A tryptophan on one of the strands of the target, a DUF6881 domain-containing protein from Komagataeibacter, offered a broad aromatic face to an approaching binder. Around it lay two phenylalanines, a scattering of acidic side chains and a partly hydrophobic loop. A 92-residue minibinder met this site mainly through two helices. All structures and binding outcomes described here came from computation, and none was measured.

Target sequence: MFYLKCLWKHDFGSEQPNVIYCEFDGERTELRKIELYENGQYGVATGTVSTGDTHLADIAVPPLEAINQDPEFEAREITAAEFEGIWQACQP

Starting binder sequence: MRRLRIEITASNDEERLRRILRRVRKVVRTNIYVSNVKSILIRFEVEDNVVEIEIDVSPDPEKLAKNLYRLLKKALSEFDDVKIRIEIEPLD

Computed backbone of the complex, before any changes:
Amino acid sequence: MFYLKCLWKHDFGSEQPNVIYCEFDGERTELRKIELYENGQYGVATGTVSTGDTHLADIAVPPLEAINQDPEFEAREITAAEFEGIWQACQP
Amino acid sequence: MRRLRIEITASNDEERLRRILRRVRKVVRTNIYVSNVKSILIRFEVEDNVVEIEIDVSPDPEKLAKNLYRLLKKALSEFDDVKIRIEIEPLD
């Protein structure tokens, strides 16, 4: 199981997320996603849950190097513990 | 180099079209990390009730078109009046 954190640097304020967390498997299929907004709102998605405007993509997660070629994005691999901490904070 | 053109139309309601634009922009910006994309232009034309996306891509825009169509249908599924048209055309 693999985990990434991606910063999205944009000028849309709280209309678009500025931090995206993703859990994906060995075939790079998204399993869980978290989108955080600068105003403290968030959305989450699983195979059966989707809140706010947050949806799992039905395409493979690209390599970190491909994401990082775009200066609007900054992505890095994170640990399962880091992902799970954010995931639990986004649960009621 | 070919141009993938996606046209999204909905009811004549500017606020609704702006919400559609927000979701379209997120799908496009967060899901196309391919090295073969040379440019992305997203236009919003209130008078025509349309959001238009133009992506200049090579060599094979058909896979990107299928992926974006699927993602856009999912992201816009709550809007029952949305129509999505996709064309691929040569650049000049």
């Amino acid at each position: 199981m693999f985990y990434l954190k991606c910063l999205w640097k944009h000028d849309f304020g709280s209309e678009q997320p500025n931090v995206i967390y993703c859990e994906f498997d060995g075939e790079r299929t998204e399993l869980r996603k978290i989108e955080l907004y600068e105003n403290g709102q968030y959305g989450v998605a699983t195979g059966t849950v989707s809140t706010g405007d947050t949806h799992l993509a039905d395409i493979a997660v690209p390599p970190l190097e491909a994401i990082n070629q775009d200066p609007e994005f900054e992505a890095r691999e994170i640990t399962a513990a880091e992902f799970e901490g954010i995931w639990q904070a986004c649960q009621p | 180099m070919r141009r993938l053109r996606i046209e999204i139309t909905a009811s004549n309601d500017e606020e609704r079209l702006r919400r559609i634009l927000r979701r379209v922009r997120k799908v496009v910006r967060t899901n196309i990390y391919v090295s073969n994309v040379k440019s992305i232009l997203i236009r919003f034309e209130v008078e025509d009730n349309v959001v238009e996306i133009e992506i200049d891509v090579s060599p094979d825009p058909e896979k990107l078109a299928k992926n974006l169509y699927r993602l856009l249908k999912k992201a816009l599924s709550e809007f029952d009046d949305v129509k999505i048209r996709i064309e691929i055309e040569p650049l000049d």

The binder's first helix lay across the target's Trp8 and directed basic side chains toward Glu35, Asp53, Asp70 and Glu72. Its second helix ran along the target loop from His55 to Ile59. Each variant was built on, and compared with, the best design so far, called the template. Mutated residues always belong to the binder, and the partners they touch to the target.

The first variant changed arginine 23 to lysine and asparagine 67 to alanine. Arg23, in the first helix, had packed against Asp53 and formed a salt bridge with it, while Asn67, in the second, had rested on Ile59. The variant was expected to be a stronger binder and became the template. Lys23 kept the salt bridge, Ala67 still touched Ile59, and the binder's Lys26 gained a hydrogen bond to Tyr37. A methyl group may have suited isoleucine better than a polar amide did, but neither mutation could be credited separately.

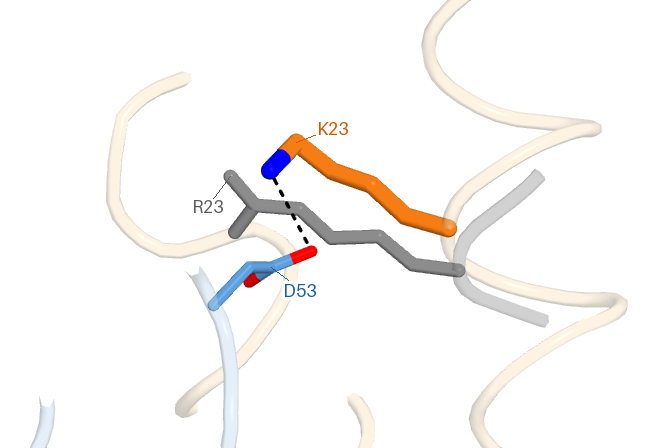
Arginine 23 to lysine beside Asp53, with the old side chain in gray, the new one in orange and the target in blue. Here and below, any dashes link polar atoms that lie close in one sampled model; the text counts only contacts that most of the models share.

Next, lysine 23 was returned to arginine, threonine 30 changed to valine and tyrosine 33 to phenylalanine. Lys23 had paired with Asp53, Thr30 had packed on Trp8 and Ile20, and Tyr33, in the loop after the first helix, had touched Ile59, Ala60 and Pro62. The modelled interaction got weaker. Arg23 maintained the bridge, Val30 kept the threonine's partners, and Phe33 lay against Pro62 and Ile67. Two hydroxyl groups had gone, but the contacts gave no clear explanation.

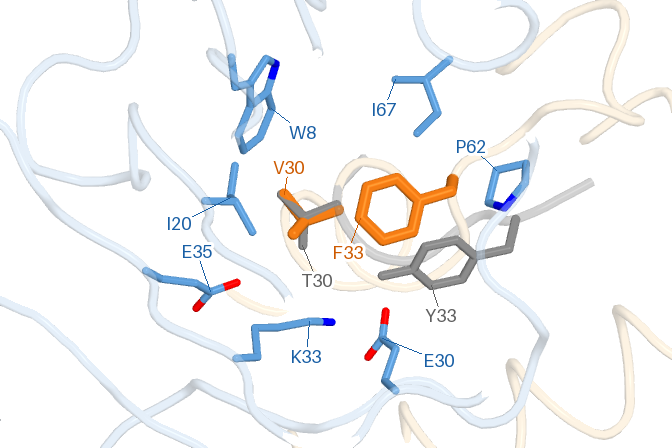
Tyrosine 33 to phenylalanine and threonine 30 to valine, with target residues including Trp8, Ile20, Pro62 and Ile67.

Another variant combined lysine 23 to proline, arginine 25 to leucine and arginine 70 to leucine. Lys23 and Arg70 had made salt bridges to Asp53 and Asp58 respectively, and Arg25 had leaned on Phe12. The predicted effect was strongly negative, and no reliable bound arrangement emerged. Removing three positive charges opposite an acidic surface was a plausible cause, as was placing proline within a helix.

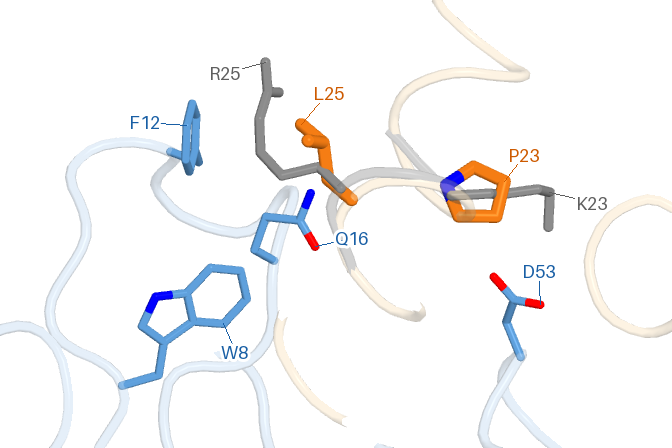
Arginine 25 to leucine and lysine 23 to proline, superimposed on the template's pose near the target's Trp8, Phe12, Gln16 and Asp53.

Arginine 29 to histidine was paired with tyrosine 33 to lysine. Arg29 had lain on Trp8 and Phe73 while bridging to both Asp70 and Glu72, and Tyr33 had covered Ile59, Ala60 and Pro62. Together the mutations were expected to reduce affinity greatly. The binder could not be placed with confidence. Histidine, shorter and mostly uncharged, probably could not serve both carboxylates, and lysine brought a charge to a nonpolar patch.

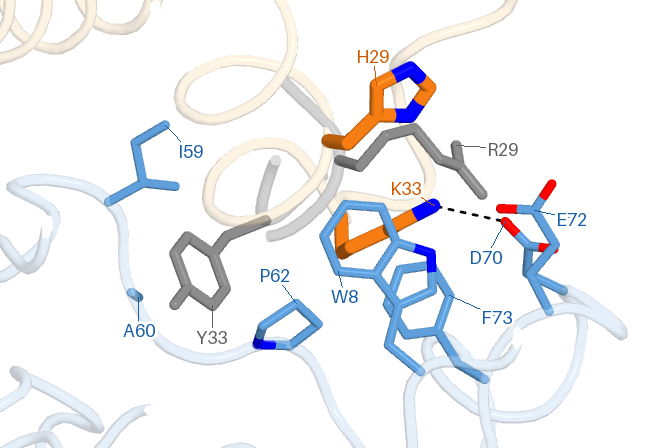
Tyrosine 33 to lysine and arginine 29 to histidine, with the target's Trp8, Pro62, Asp70, Glu72 and Phe73.

The following variant changed lysine 26 to leucine, asparagine 31 to histidine and leucine 64 to isoleucine. Lys26 had formed salt bridges with Glu35 and Asp53, hydrogen-bonded to Tyr37 and the Asp53 backbone, and packed on Pro17. Asn31 had touched Ala57 and hydrogen-bonded to the target's Lys33, whereas Leu64 had only grazed Ile59. This was expected to be a much weaker binder, and its position on the target was uncertain. Leucine could supply none of the lysine's polar bonds, which made it the likeliest cause.

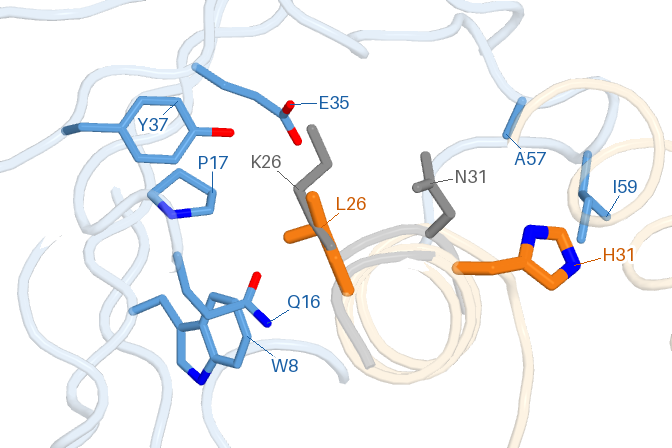
Lysine 26 to leucine and asparagine 31 to histidine, overlaid on the template's pose with the target's Pro17, Glu35, Tyr37 and Ala57.

Tyrosine 33, which lay against Ile59, Ala60 and Pro62, was then mutated to tryptophan on its own. The modelled interaction stayed about the same, and the template was retained. The indole kept Pro62 and reached Leu4, Cys6, Ile67 and Phe73. The patch appeared to have room for a larger ring, though the new contacts may simply have offset those given up.

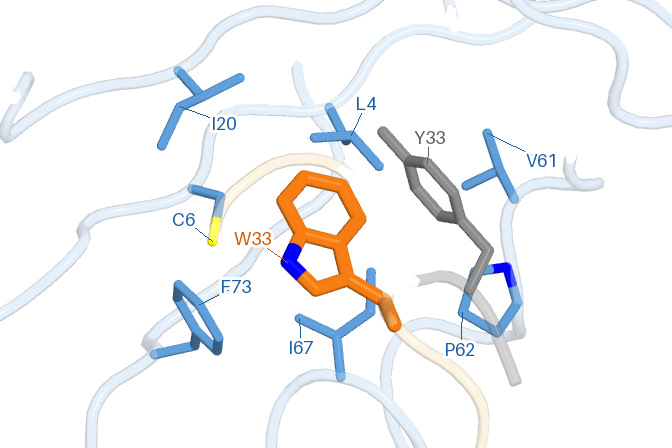
Tyrosine 33 to tryptophan among the target's Leu4, Cys6, Pro62, Ile67 and Phe73.

Arginine 25 to tyrosine altered a first-helix residue that had packed on Phe12 without forming a salt bridge. The mutation was expected to enhance affinity, and it was carried forward. Tyr25 touched both Phe12 and Trp8. With aromatic partners on offer, a ring probably used this position better than a flexible, charged chain.

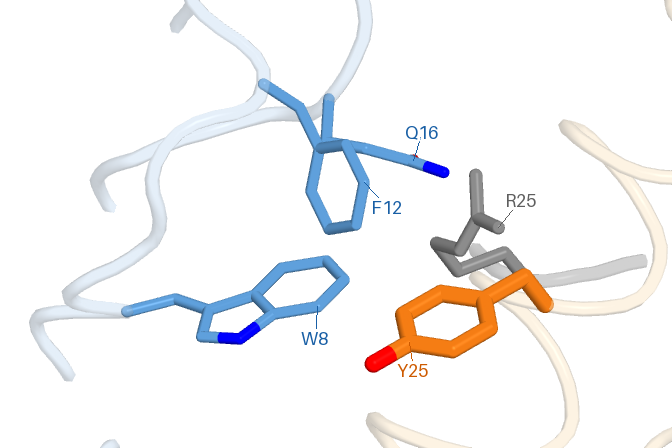
Arginine 25 to tyrosine beside the target's Trp8, Phe12 and Gln16.

Lysine 26 to tryptophan came with arginine 70 to glutamate. Lys26 had been paired with Glu35 and Asp53, and Arg70 with Asp58. The modelled interaction got far weaker, with no dependable placement of the binder. Tryptophan presumably brought bulk where a charge was needed, and glutamate would have faced a like charge at Asp58.

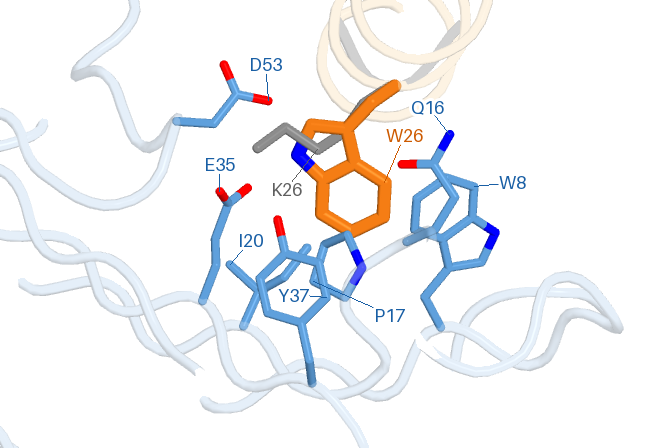
Lysine 26 to tryptophan, set onto the template's pose among the target's Trp8, Pro17, Glu35 and Asp53.

Lysine 26 was next changed to asparagine, along with lysine 74 to glutamate. The former had bridged Glu35 and Asp53, and the latter, in the second helix, had packed on His55 and hydrogen-bonded to the Leu56 backbone. A large negative effect was predicted. Asn26 made only a hydrogen bond to Gln16, while Glu74 stayed on His55 but lost the backbone bond. Like leucine and tryptophan, asparagine lacked a positive charge, suggesting that position 26 needed one, although none of the three was tested alone.

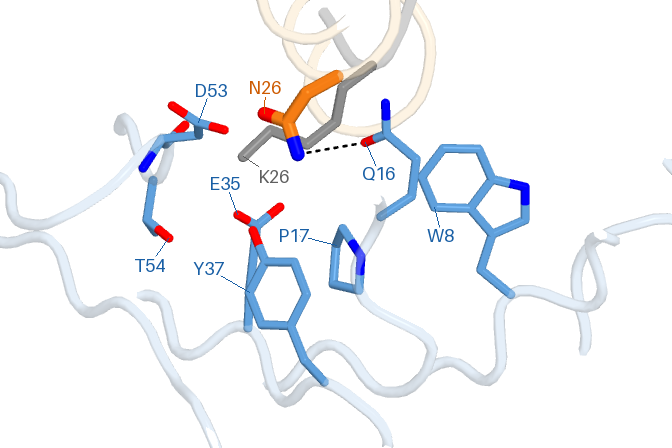
Lysine 26 to asparagine, with target residues including Gln16, Glu35 and Asp53.

Tyrosine 33 to tryptophan returned, now with serine 35 to phenylalanine and valine 50 to threonine. In this template Tyr33 had touched only Pro62, and neither Ser35, in the same loop, nor Val50, in the third strand, had a lasting contact. The combination was expected to be a stronger binder and became the new template. Trp33 packed on Pro62, Ile67, Asp70 and Phe73 and hydrogen-bonded to Asp70. Phe35 brushed Ile59, Thr50 stayed off the target, and the binder's Lys26 gained packing on Trp8. The better-seated indole may have helped, but tryptophan alone had made no difference on the preceding template, so the credit stayed with the group.

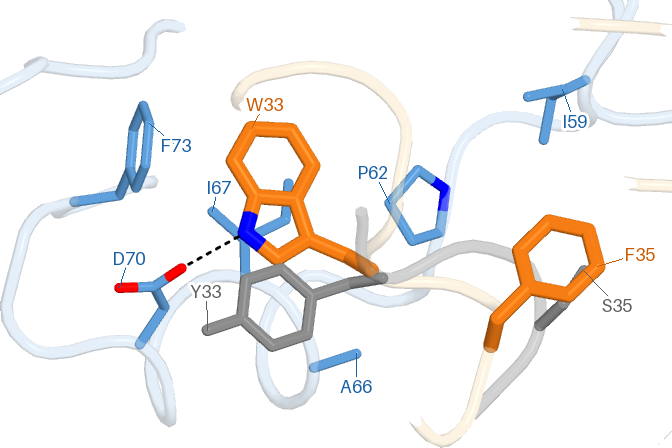
Tyrosine 33 to tryptophan and serine 35 to phenylalanine, with the target's Ile59, Pro62, Ile67, Asp70 and Phe73.

Isoleucine 32, a loop residue with no steady partner, was mutated to phenylalanine. The predicted effect was negative. Phe32 found no partner either, while the binder's Trp33 lost its hydrogen bond to Asp70 and its Lys26 slipped off Trp8. The larger side chain may have acted indirectly, by shifting the loop.

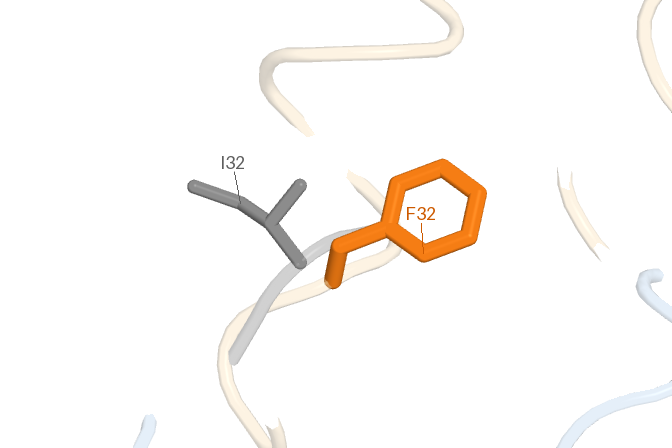
Isoleucine 32 to phenylalanine, with no target residue near enough to be drawn.

Arginine 29 to lysine was combined with threonine 30 to valine. Arg29 had packed on Trp8, Glu72 and Phe73 and bridged to Asp70 and Glu72, and Thr30 had touched Trp8 and Phe73. These mutations were expected to reduce affinity sharply. Lys29 kept all of the arginine's contacts, and Val30 exchanged Phe73 for Ile20. Elsewhere on the binder, Lys26 lost its bridge to Asp53 and Trp33 its bond to Asp70. Two conservative changes had apparently unsettled their neighbours.

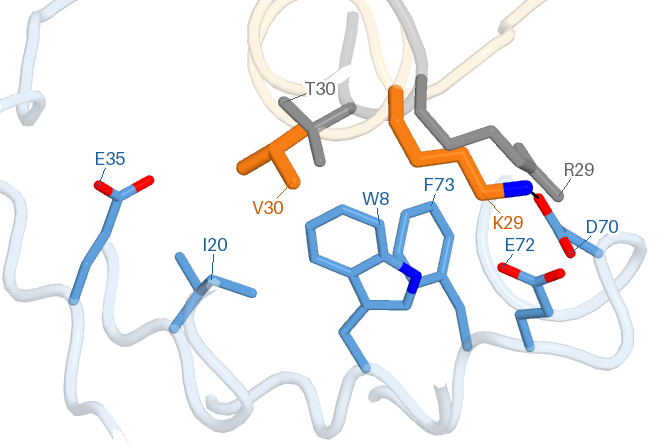
Arginine 29 to lysine and threonine 30 to valine, with the target's Trp8, Ile20, Asp70, Glu72 and Phe73.

A further variant changed arginine 43 to aspartate and leucine 71 to arginine. Arg43, in the second strand, had made no regular contact, and Leu71, in the second helix, had sat against Ala57. The result was expected to be a far weaker binder. It had no well-defined pose, possibly because a long, charged side chain fitted poorly against a small alanine, though the aspartate could also have contributed.

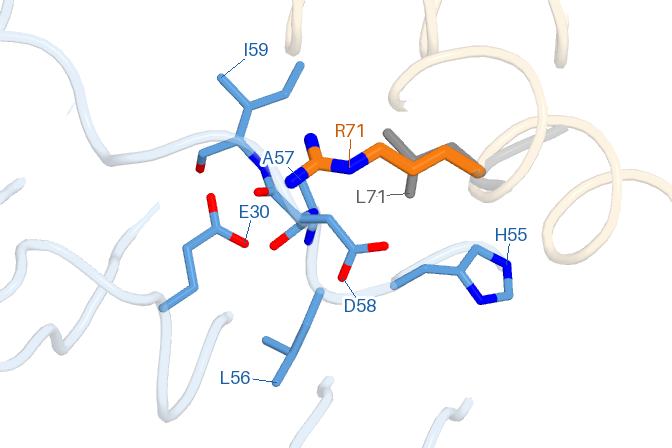
Leucine 71 to arginine, superimposed on the template's pose beside the target loop from His55 to Ile59.

Arginine 29 to lysine was then examined alone, replacing the residue that spanned Trp8, Phe73, Asp70 and Glu72. The modelled interaction weakened, though less than when valine 30 had accompanied it. Lys29 held both salt bridges but packed only on Trp8, and the binder's Trp33 lost its bond to Asp70. Charge alone seemed insufficient, perhaps because arginine's flat guanidinium group can lie against rings while bonding in several directions.

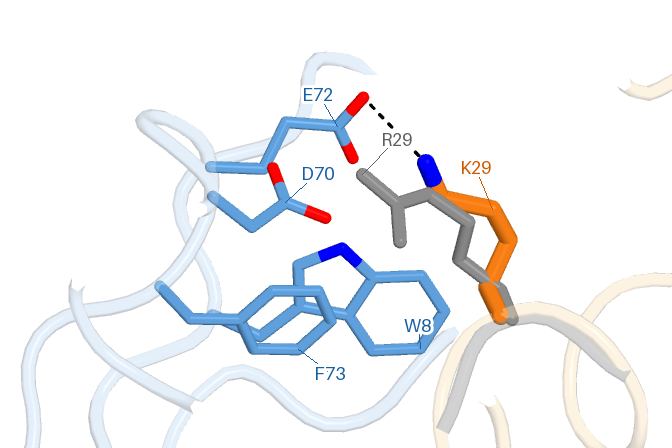
Arginine 29 to lysine among the target's Trp8, Asp70, Glu72 and Phe73.

Isoleucine 32 to phenylalanine was joined to leucine 71 to arginine. Ile32 had lacked a stable contact, and Leu71 had touched Ala57. The predicted effect was markedly negative. The binder shifted, putting Phe32 on Asp58 and Ile59 and letting Arg71 pair with Asp58, while its Lys26 lost the bridge to Asp53. The new contacts apparently did not repay the disturbance.

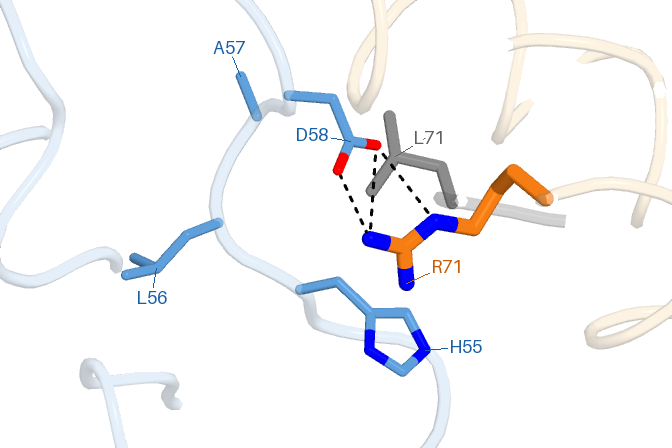
Leucine 71 to arginine near the target's His55, Leu56, Ala57 and Asp58.

Threonine 30 to valine was also tried with leucine 71 to arginine, replacing residues that had rested on Trp8 and Phe73 and on Ala57, respectively. The pair was expected to reduce affinity substantially. The binder adopted a different pose, with Val30 on Pro62, Ala66, Ile67 and Phe73, and Arg71 bridging to Asp70 and Glu72. Such a move suggested that the original fit no longer accommodated the mutations.

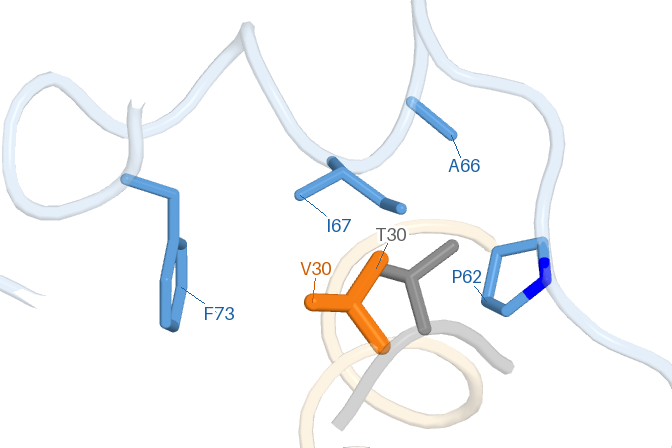
Threonine 30 to valine with the target's Pro62, Ala66, Ile67 and Phe73, the template laid onto the variant's pose.

Arginine 29 to lysine was next accompanied by proline 61 to alanine and glutamate 78 to aspartate. Arg29 had engaged Trp8, Phe73, Asp70 and Glu72, whereas Pro61, in the second helix, and Glu78, in a loop, had no consistent partners. The modelled interaction became much weaker. Lys29 kept its salt bridges, but the binder's Lys26 lost its bridge to Asp53 and its Trp33 the bond to Asp70. Ala61 and Asp78 remained out of contact, so any added cost from them was probably indirect.

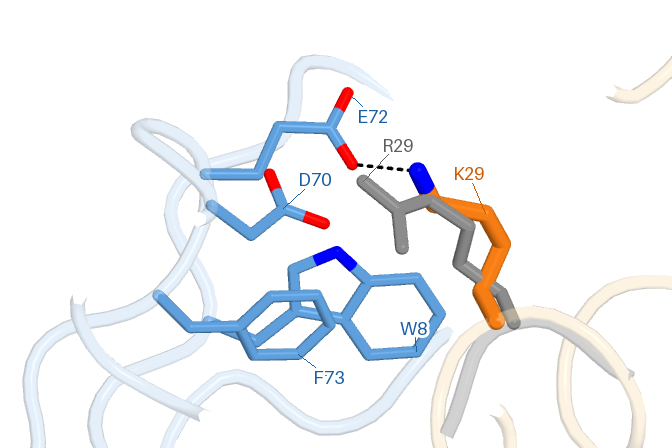
Arginine 29 to lysine, with the target's Trp8, Asp70, Glu72 and Phe73.

Another variant united arginine 29 to lysine with isoleucine 32 to phenylalanine. Arg29 had linked the same aromatic and acidic residues, while Ile32 had no steady contact. It was expected to be a weaker binder, as each single mutant had been. Phe32 now reached Ile59 and Lys29 retained both bridges, but the binder's Lys26 lost its bridge to Asp53 and its packing on Trp8 and Glu35. Neither mutation appeared to compensate for the other.

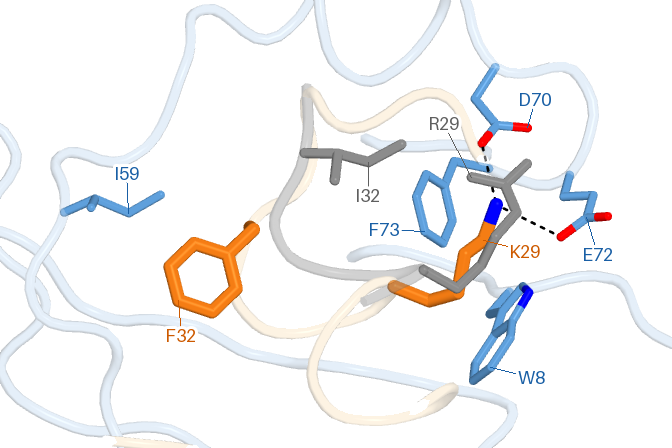
Arginine 29 to lysine and isoleucine 32 to phenylalanine, with the target's Trp8, Ile59, Asp70, Glu72 and Phe73.

Leucine 71, the partner of Ala57, was mutated to arginine by itself. This was expected to reduce affinity severely, and no trustworthy pose was found. The single mutation thus sufficed to give the kind of loss seen in every variant containing it. Despite the nearby Asp58, the position seemed to require nonpolar packing.

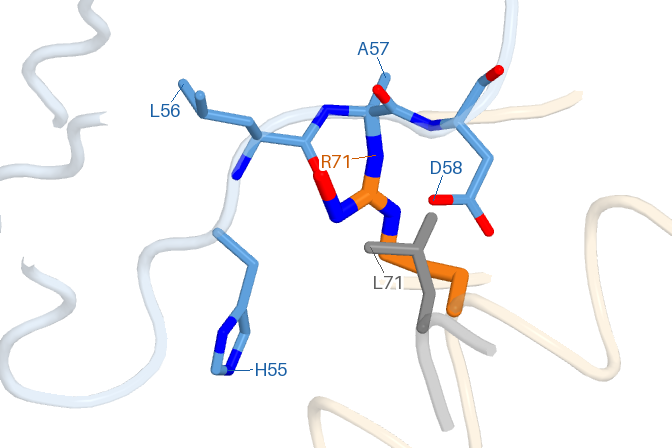
Leucine 71 to arginine, shown with the target's His55, Leu56, Ala57 and Asp58.

The best design overall was the template carrying Lys23, Tyr25, Trp33, Phe35, Thr50 and Ala67. It had a confidently modelled interface and was expected to be a much stronger binder than the starting design.

Final binder sequence: MRRLRIEITASNDEERLRRILRKVYKVVRTNIWVFNVKSILIRFEVEDNTVEIEIDVSPDPEKLAKALYRLLKKALSEFDDVKIRIEIEPLD

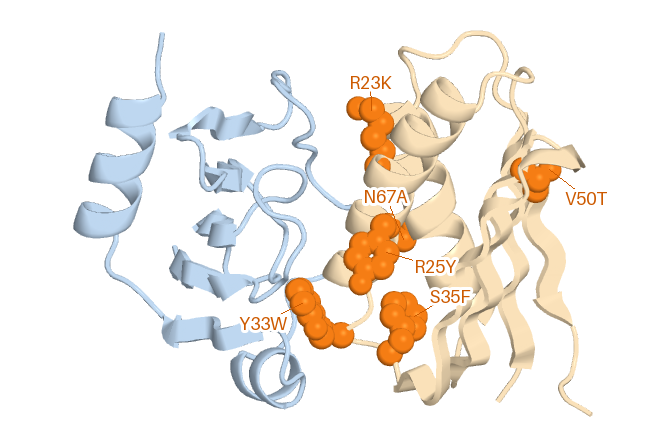
The final complex, with the target in pale blue, the binder in pale orange and side chains that differ from the start as orange spheres.

The predictions favored a first helix that covered the target's Trp8 while answering the acids around it. On the binder, this meant lysine at 26 for Glu35 and Asp53, arginine at 29 for Asp70, Glu72 and the nearby rings, and tyrosine at 25 for Trp8 and Phe12. Arg22 and Lys23 added bridges to Asp53, Thr30 sat on Trp8 and Phe73, and an aromatic residue at 33 covered the patch around Pro62. On the second helix, the favored design set nonpolar Ala67 and Leu71 against Ile59 and Ala57, with Arg70 paired to Asp58 and Lys74 bonded to the Leu56 backbone.

The predictions disfavored arginine at 71, lysine at 29 and phenylalanine at 32, each even on its own. Less conclusively, because they were tested only in combinations, they also disfavored valine at 30, loss of the positive charge at 26 or 70, and glutamate at 74.